# A minibinder against the export chaperone SecB

A tryptophan marks one end of the site studied here on SecB, a bacterial chaperone that keeps proteins unfolded for export. It sits in a loop just before a β-strand, and the site also takes in a proline-rich loop and a helix. A structure prediction model supplies every structure and binding outcome below, and none is measured.

Target sequence: MAENEVQVALQRIYVKDVSFESPNPVDSFSQQWKPQINVEMQTKNRLVADSVYEVSLEMTITAKNNDKSAFVIEVEQAGIFTIKGLEGEQLNRLIGTFCLNILFPYLRETVDSLCLKGSFPPLVLAPINFDQLYDQRGQKEEGQ

Starting binder, 71 residues: GEEEEEQQLVQLLQQEAIQIVLLKVQNGADEGVYTPREVNPYYEIEVEAEAEIVDPNTLKLEVEVEVTRLN

In silico complex, binder last:
């Protein structure tokens, strides 16, 4: 039976939550753009049905320019994945690598689109290799 | 113009800084720090970026820009 191996299927990709605020646009546009940008990216997942997981990648971005808030962006990019044949650490790895590698480009596009809609330069985050990040975190914690 | 050229350079340095600190963290650094700069007779642009994996599910990135006018 060939299908008794690991099976992973993307069922749906969607933005679960999104917000954009530009509290001081006149100040932002009348001054030189030299912002302090803070990005926090978090992952989470949950079992929503037998072998079906919602995986999400959430990003919060704040930009301050001349000590005033320029914008705040929050995006939760999610996907529904059917994952069979994996448990424990192997499942956590697949979610933390394969799933996030799929979600990140969509998240990045949404963030940049929101920046542009606010008349701000796009952030254009560099690609992230989630396989390498996962190896560093998992190996560091176990090799303790 | 000249103001637009300065702004383009700022954005280029920001993108470079972000790329480098993310690569450092991906390659095993506990924290990635990188501070590119551009200097000419009229101004200095300095960008400081820092990235950190704070736990298995959280990545933080900070980028700051400084522009100093020169005499």
């Amino acid at each position: 039976m060939a299908e008794n191996e690991v099976q992973v299927a993307l069922q749906r990709i969607y933005v679960k939550d999104v917000s954009f605020e530009s509290p001081n646009p006149v100040d932002s546009f009348s001054q030189q753009w030299k912002p302090q940008i803070n990005v926090e990216m978090q992952t989470k997942n949950r079992l929503v049905a037998d072998s079906v997981y919602e995986v999400s990648l959430e990003m919060t971005i704040t930009a301050k320019n001349n000590d005033k808030s320029a914008f705040v962006i929050e995006v939760e990019q999610a996907g529904i994945f059917t994952i069979k044949g994996l448990e424990g650490e192997q499942l956590n790895r697949l979610i933390g690598t394969f799933c996030l590698n799929i979600l990140f480009p969509y998240l990045r596009e949404t963030v940049d689109s929101l920046c542009l809609k606010g008349s701000f330069p796009p952030l254009v985050l560099a690609p992230i290799n989630f396989d390498q990040l996962y190896d560093q975190r998992g190996q560091k914690e176990e090799g303790q | 113009g000249e103001e637009e050229e300065e702004q383009q350079l700022v954005q280029l340095l920001q993108q470079e800084a972000i790329q480098i600190v993310l690569l450092k963290v991906q390659n095993g650094a506990d924290e990635g720090v990188y501070t590119p700069r551009e200097v000419n007779p009229y101004y200095e642009i300095e960008v400081e970026a820092e990235a950190e994996i704070v736990d298995p599910n959280t990545l933080k990135l900070e980028v700051e820009v400084e522009v100093t006018r020169l005499n």

The binder's fourth strand pairs with target Pro35 to Thr43, while its first helix runs from target Trp33 to Leu133. Substitutions always refer to the binder. Each is made on the working design, the best sequence so far.

## Design 1: R69A

Binder Arg69, late in the fourth strand, only grazes target Gln32. Benchmarked against the working design, the R69A variant ranks far lower for predicted binding.

Ala69 makes no lasting contact with the target. Losing so faint a contact does not explain so large a drop. Arg69 stays.

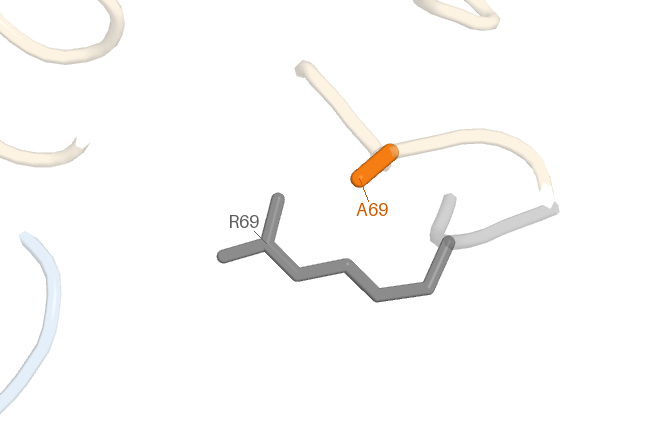
R69A, with the old binder laid onto the new pose, the old side chain gray and the new one orange; target residues, blue in the close-ups, are too distant to be drawn here. The close-ups each come from a single predicted structure, whose polar contacts are dashed; some don't hold up in repeat predictions, and the text doesn't count them.

## Design 2: Q26M

Gln26, on the binder's first helix, packs against target Ile128, Asn129 and Leu133 and hydrogen-bonds to the Asn129 backbone. Q26M probably impairs binding severely, according to the prediction.

The model cannot place this variant with confidence. Methionine has similar reach but lacks the amide, so the backbone hydrogen bond may be what matters. Gln26 is kept.

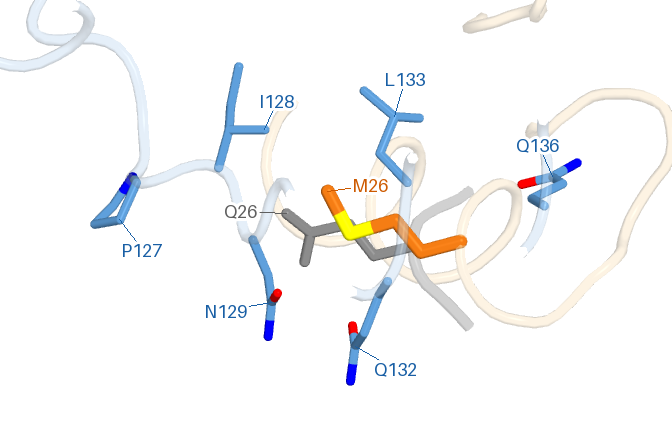
Q26M beside target Ile128, Asn129, Gln132, Leu133 and Gln136.

## Design 3: Q11I, Q15L, N57Q, V65L

Binder helix residues Gln11 and Gln15 rest on target Pro121 and Val124, respectively. Binder Asn57, in a loop, hydrogen-bonds to target Thr43 through both backbone and side chain. Binder Val65 pairs with target Pro35 and touches Lys34. Once these substitutions are in the sequence, affinity is expected to be much lower.

No reliable pose emerges. The helix and both ends of the strand pairing change together, so no single substitution can be blamed. The set is dropped.

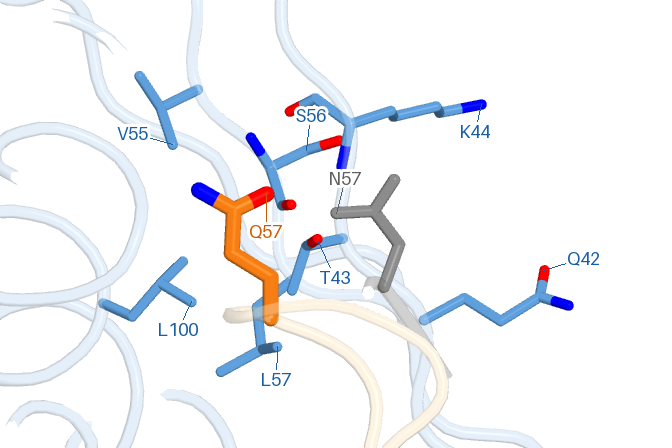
N57Q near target Gln42, Thr43 and Lys44, with the variant laid onto the earlier design's pose.

## Design 4: Y42N, K60V, L61I, E62N

Binder Tyr42 lies in a loop with no steady target contact. On the binder's pairing strand, Lys60 packs against target Glu40, Leu61 pairs with and packs against target Val39, and Glu62 hydrogen-bonds to target Gln36. Measured by predicted binding, this variant ranks above the working design and replaces it.

Binder Asn42 makes no steady contact either. Val60 still touches target Glu40, and Ile61 keeps its backbone pairing but loses the packing on target Val39. Asn62 now hydrogen-bonds to and packs against target Asn38, and binder Gln7 gains contact with target Pro121. Valine and isoleucine favor β-strands and may steady the paired edge, though the gain belongs to the whole set.

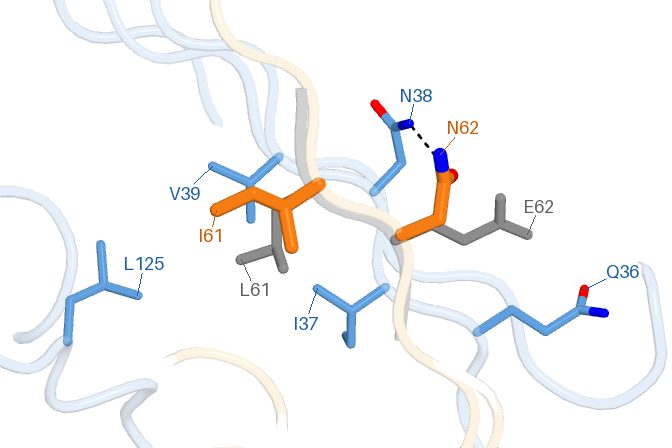
L61I and E62N beside target Gln36, Ile37, Asn38, Val39 and Leu125.

## Design 5: Q15K

Binder Gln15 lies on target Val124, in the proline-rich loop. Q15K probably weakens binding, and by a large computed margin.

The variant has no well-defined pose. A positive charge may sit poorly against this nonpolar stretch of the target. Gln15 stays.

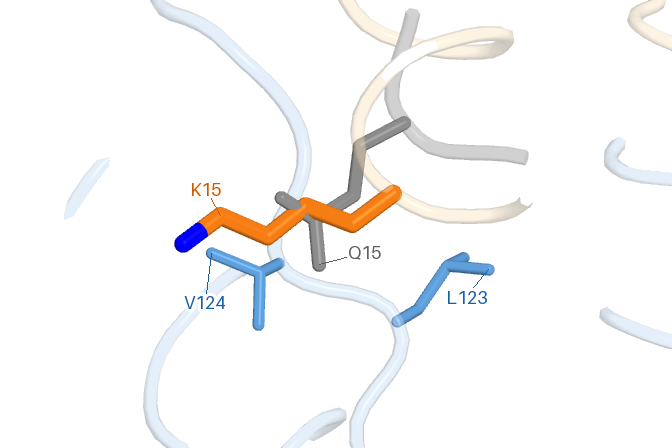
Q15K beside target Leu123 and Val124.

## Design 6: I18K

One helical turn along, binder Ile18 packs against target Leu125. With I18K in the sequence, predicted affinity falls sharply.

The model finds no convincing arrangement of the two chains. Lysine replaces a hydrophobic contact with a charge, which would likely be costly to bury against leucine. Ile18 is retained.

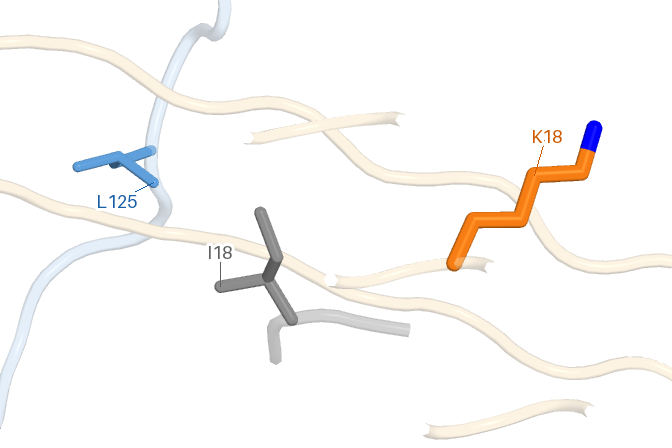
I18K beside target Leu125, with the variant laid onto the earlier design's pose.

## Design 7: L22F

Binder Leu22, on the same helix face, brushes target Ile128. Benchmarked against the working design, L22F ranks far lower for modelled binding.

Phe22 does pack against target Ile128, but binder Gln7 loses its contact with target Pro121. The larger ring may shift the helix, trading a local contact for a poorer overall fit. Leu22 stays.

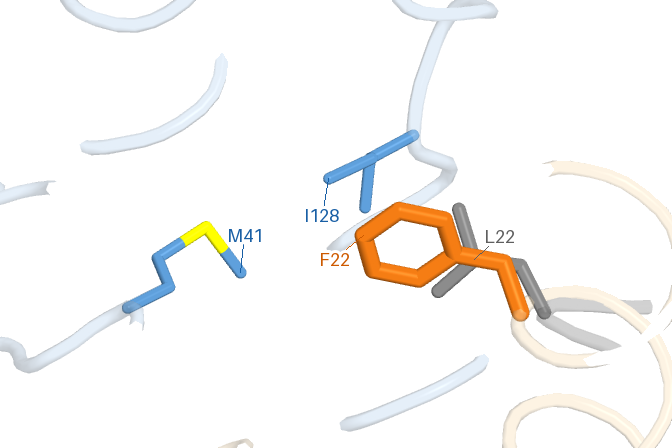
L22F beside target Met41 and Ile128.

## Design 8: Q7F, Q26L, I61Y, E64L

Binder Gln7 touches target Pro121. Binder Gln26 now packs against target Asn129, Gln132 and Leu133, and its backbone hydrogen-bonds to Gln136. On the binder's strand, Ile61 pairs with target Val39, and Glu64 packs against and hydrogen-bonds to target Gln36. Together, these substitutions are predicted to impair binding heavily.

The pose becomes uncertain. Removing the Gln26 amide echoes Design 2, but the new aromatic rings could also crowd the interface. None of the substitutions is kept.

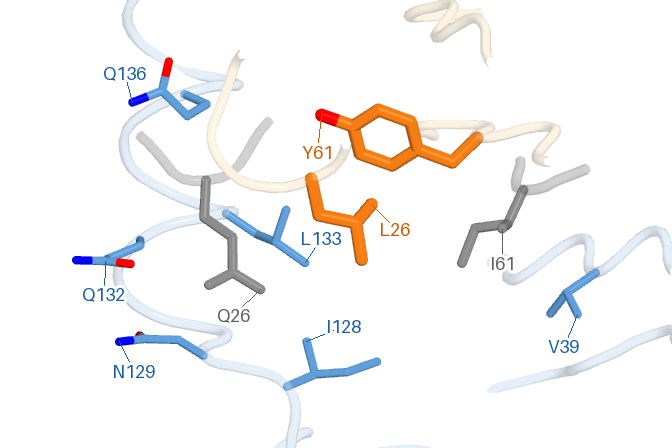
Q26L and I61Y near target Val39, Asn129, Gln132 and Leu133, with the variant laid onto the earlier design's pose.

## Design 9: N27Q, I53M, L59D, I61L

Binder Asn27 skims target Gln132 and Gln136. Ile53, on the binder's third strand, packs against target Leu133 and Arg137, and its backbone hydrogen-bonds to Lys140. Binder Leu59 pairs with and packs against target Met41, while Ile61 pairs with target Val39. Once these substitutions are made, expected affinity is far lower.

No trustworthy pose is found. Leu61 was already present in the starting binder, so an aspartate facing target Met41 is a likelier cause, though it is not tested alone. The working design is unchanged.

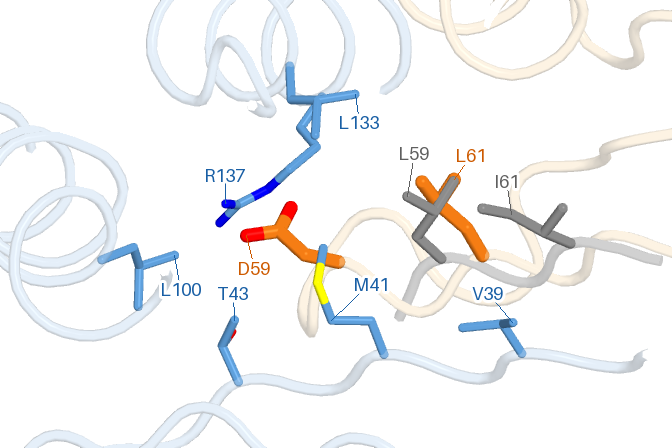
L59D and I61L near target Val39, Met41, Leu133 and Arg137, with the variant laid onto the earlier design's pose.

## Design 10: T58I

Binder Thr58, at the start of the pairing strand, packs against target Glu40. Compared with the working design, T58I ranks far lower for predicted binding.

The model no longer settles on a pose. Both residues are β-branched, so the difference may lie in threonine's smaller size and its hydroxyl, which suit polar neighbors. Thr58 stays.

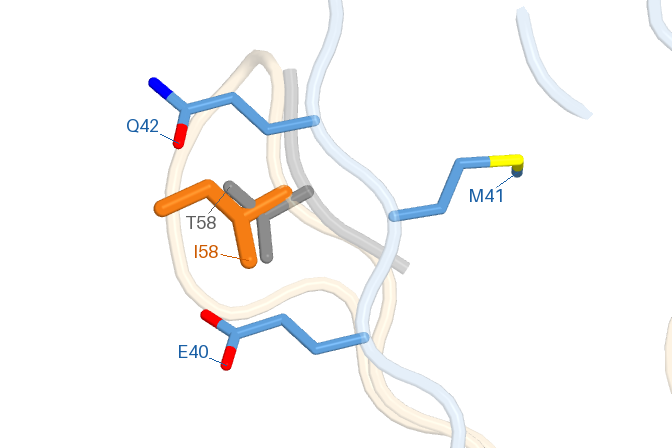
T58I beside target Glu40, Met41 and Gln42.

## Design 11: E64Q

Binder Glu64 packs against and hydrogen-bonds to target Gln36. E64Q probably makes little or no difference to binding, by the model's estimate.

Gln64 keeps the packing and loses the hydrogen bond. Elsewhere, binder Ile53 and Pro56 gain contacts with target Lys140 and Glu141, respectively. The negative charge appears dispensable, but without a clear gain the working design keeps Glu64.

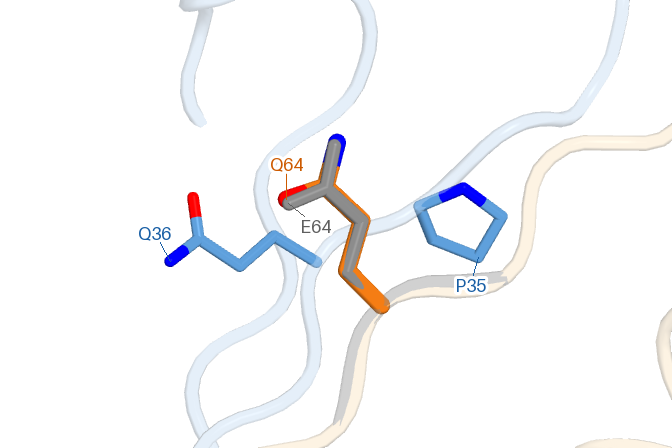
E64Q beside target Pro35 and Gln36.

## Design 12: D30E

Asp30, in a binder loop, lies just within reach of target Lys140. Once D30E is in the sequence, predicted affinity is higher, and the substitution is carried forward.

Glu30 touches target Lys140 just as lightly. A longer acidic side chain might approach the lysine's charge more easily, but the contacts do not account for the gain.

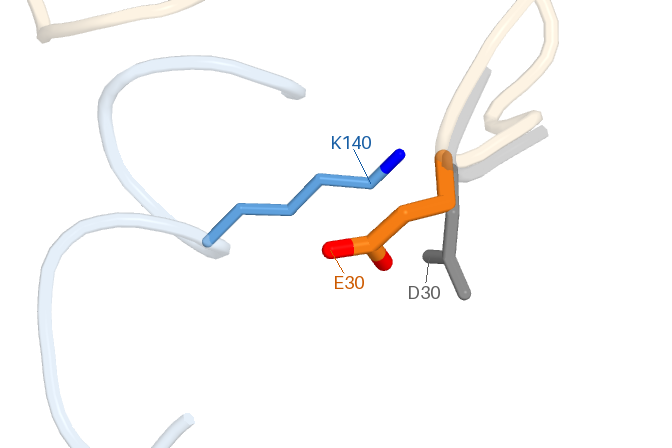
D30E beside target Lys140.

## Design 13: N57Q

Binder Asn57 closes one end of the strand pairing, hydrogen-bonding to target Thr43 through backbone and side chain. Benchmarked against the working design, N57Q ranks far lower for computed binding.

The variant cannot be placed reliably. Glutamine's extra methylene may push the amide out of position or disturb the binder's loop. This substitution alone could account for Design 3, although that does not clear its companions there. Asn57 stays.

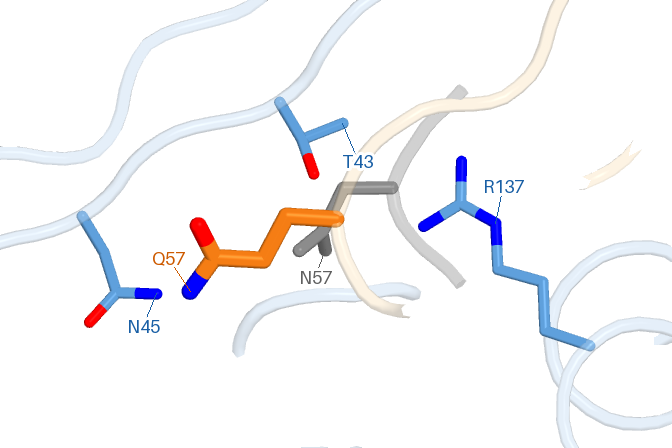
N57Q beside target Thr43, Asn45 and Arg137.

## Design 14: Q7M, A29V, L59E, E66Y

Binder Gln7 touches target Pro121, and Ala29, in a binder loop, has no steady contact. Binder Leu59 pairs with and packs against target Met41. Binder Glu66 packs against target Lys34 and forms a salt bridge with it. This combination probably impairs binding greatly, on the model's reckoning.

No dependable pose results. An acid opposite target Met41 and the removal of the salt bridge partner are both plausible causes, and they cannot be separated here. The set is discarded.

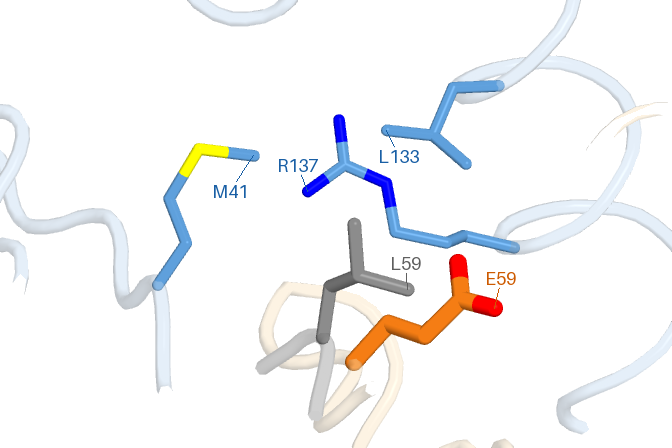
L59E near target Met41, Leu133 and Arg137, with the variant laid onto the earlier design's pose.

## Design 15: Q7N, L59I, N62K, V63I

Binder Gln7 and Leu59 meet target Pro121 and Met41 as before. Binder Asn62 hydrogen-bonds to and packs against target Asn38, and binder Val63 pairs with target Ile37. With these substitutions in place, affinity is predicted to be much lower.

The pose is again unresolved. Isoleucine keeps position 59 hydrophobic, so if that position is responsible, shape matters as well as charge. The accompanying substitutions leave this open, and none is adopted.

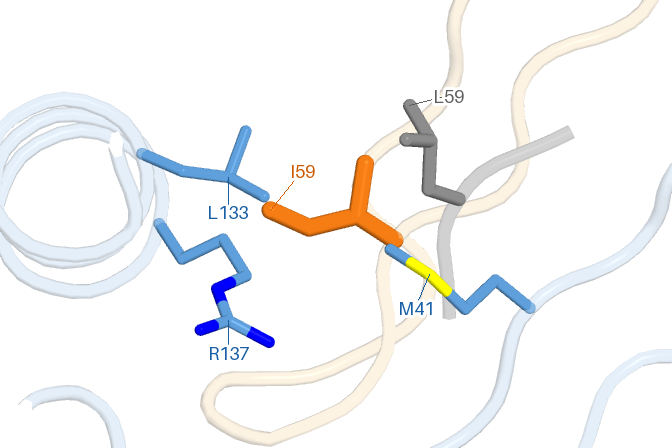
L59I near target Met41, Leu133 and Arg137, with the variant laid onto the earlier design's pose.

## Design 16: Q14I

Gln14, on the binder's first helix, packs against target Ile37. Set against the working design, Q14I ranks higher for predicted binding and is adopted.

Ile14 packs against target Pro35 instead. Binder Gln11 gains a hydrogen bond to target Trp33, and binder Gln15 now packs against target Leu123 and hydrogen-bonds to its backbone. Binder Asn62 loses its packing on target Asn38. A compact hydrophobic side chain plausibly suits this nonpolar patch and seats the helix so that its glutamines find partners.

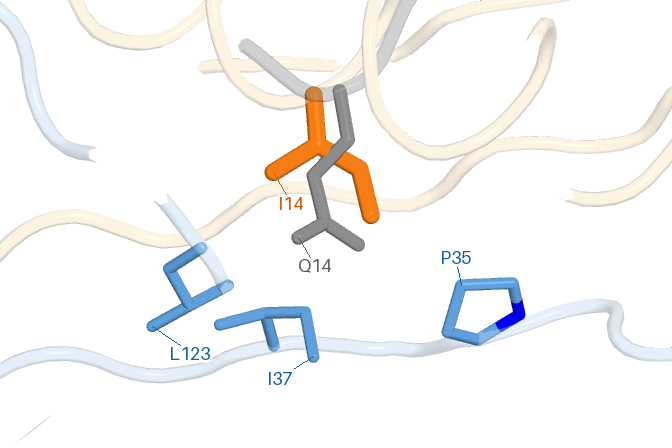
Q14I beside target Pro35, Ile37 and Leu123.

## The final design

Design 16 is the best overall, carrying Q14I, D30E, Y42N, K60V, L61I and E62N. Its predicted binding is far better than that of the starting binder, and its interface is modelled with confidence.

Final sequence: GEEEEEQQLVQLLIQEAIQIVLLKVQNGAEEGVYTPREVNPNYEIEVEAEAEIVDPNTLVINVEVEVTRLN

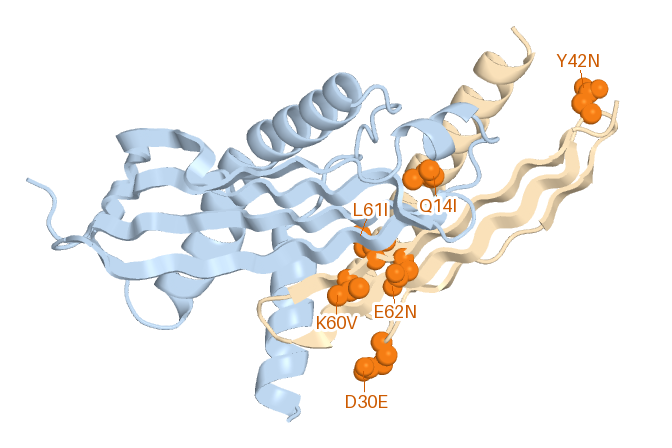
The whole final complex, with the target pale blue, the binder pale orange and the side chains that differ from the start shown as orange spheres.

## What SecB wants from a binder

The predictions favor a strand that pairs with target Pro35 to Thr43, using the backbone of binder positions 57, 59, 61, 63 and 65. They prefer asparagine at 57 and the small, polar threonine at 58. Leucine at 59 against target Met41 and the Val60, Ile61, Asn62 stretch are supported only by grouped substitutions. Position 64 accepts glutamate or glutamine.

On the binder's helix, the predictions favor aliphatic side chains: Ile14 against target Pro35, Ile18 against Leu125 and Leu22 against Ile128. Binder Gln15 and Gln26 flank the latter two and hydrogen-bond to the target backbone at Leu123 and Asn129. At the margins, binder Glu30 and Arg69 are favored for reasons the contacts leave unclear.

The changes to avoid, by these predictions, are lysine at binder positions 15 or 18, phenylalanine at 22, loss of the amide at 26, a longer amide at 57, isoleucine at 58 and alanine at 69.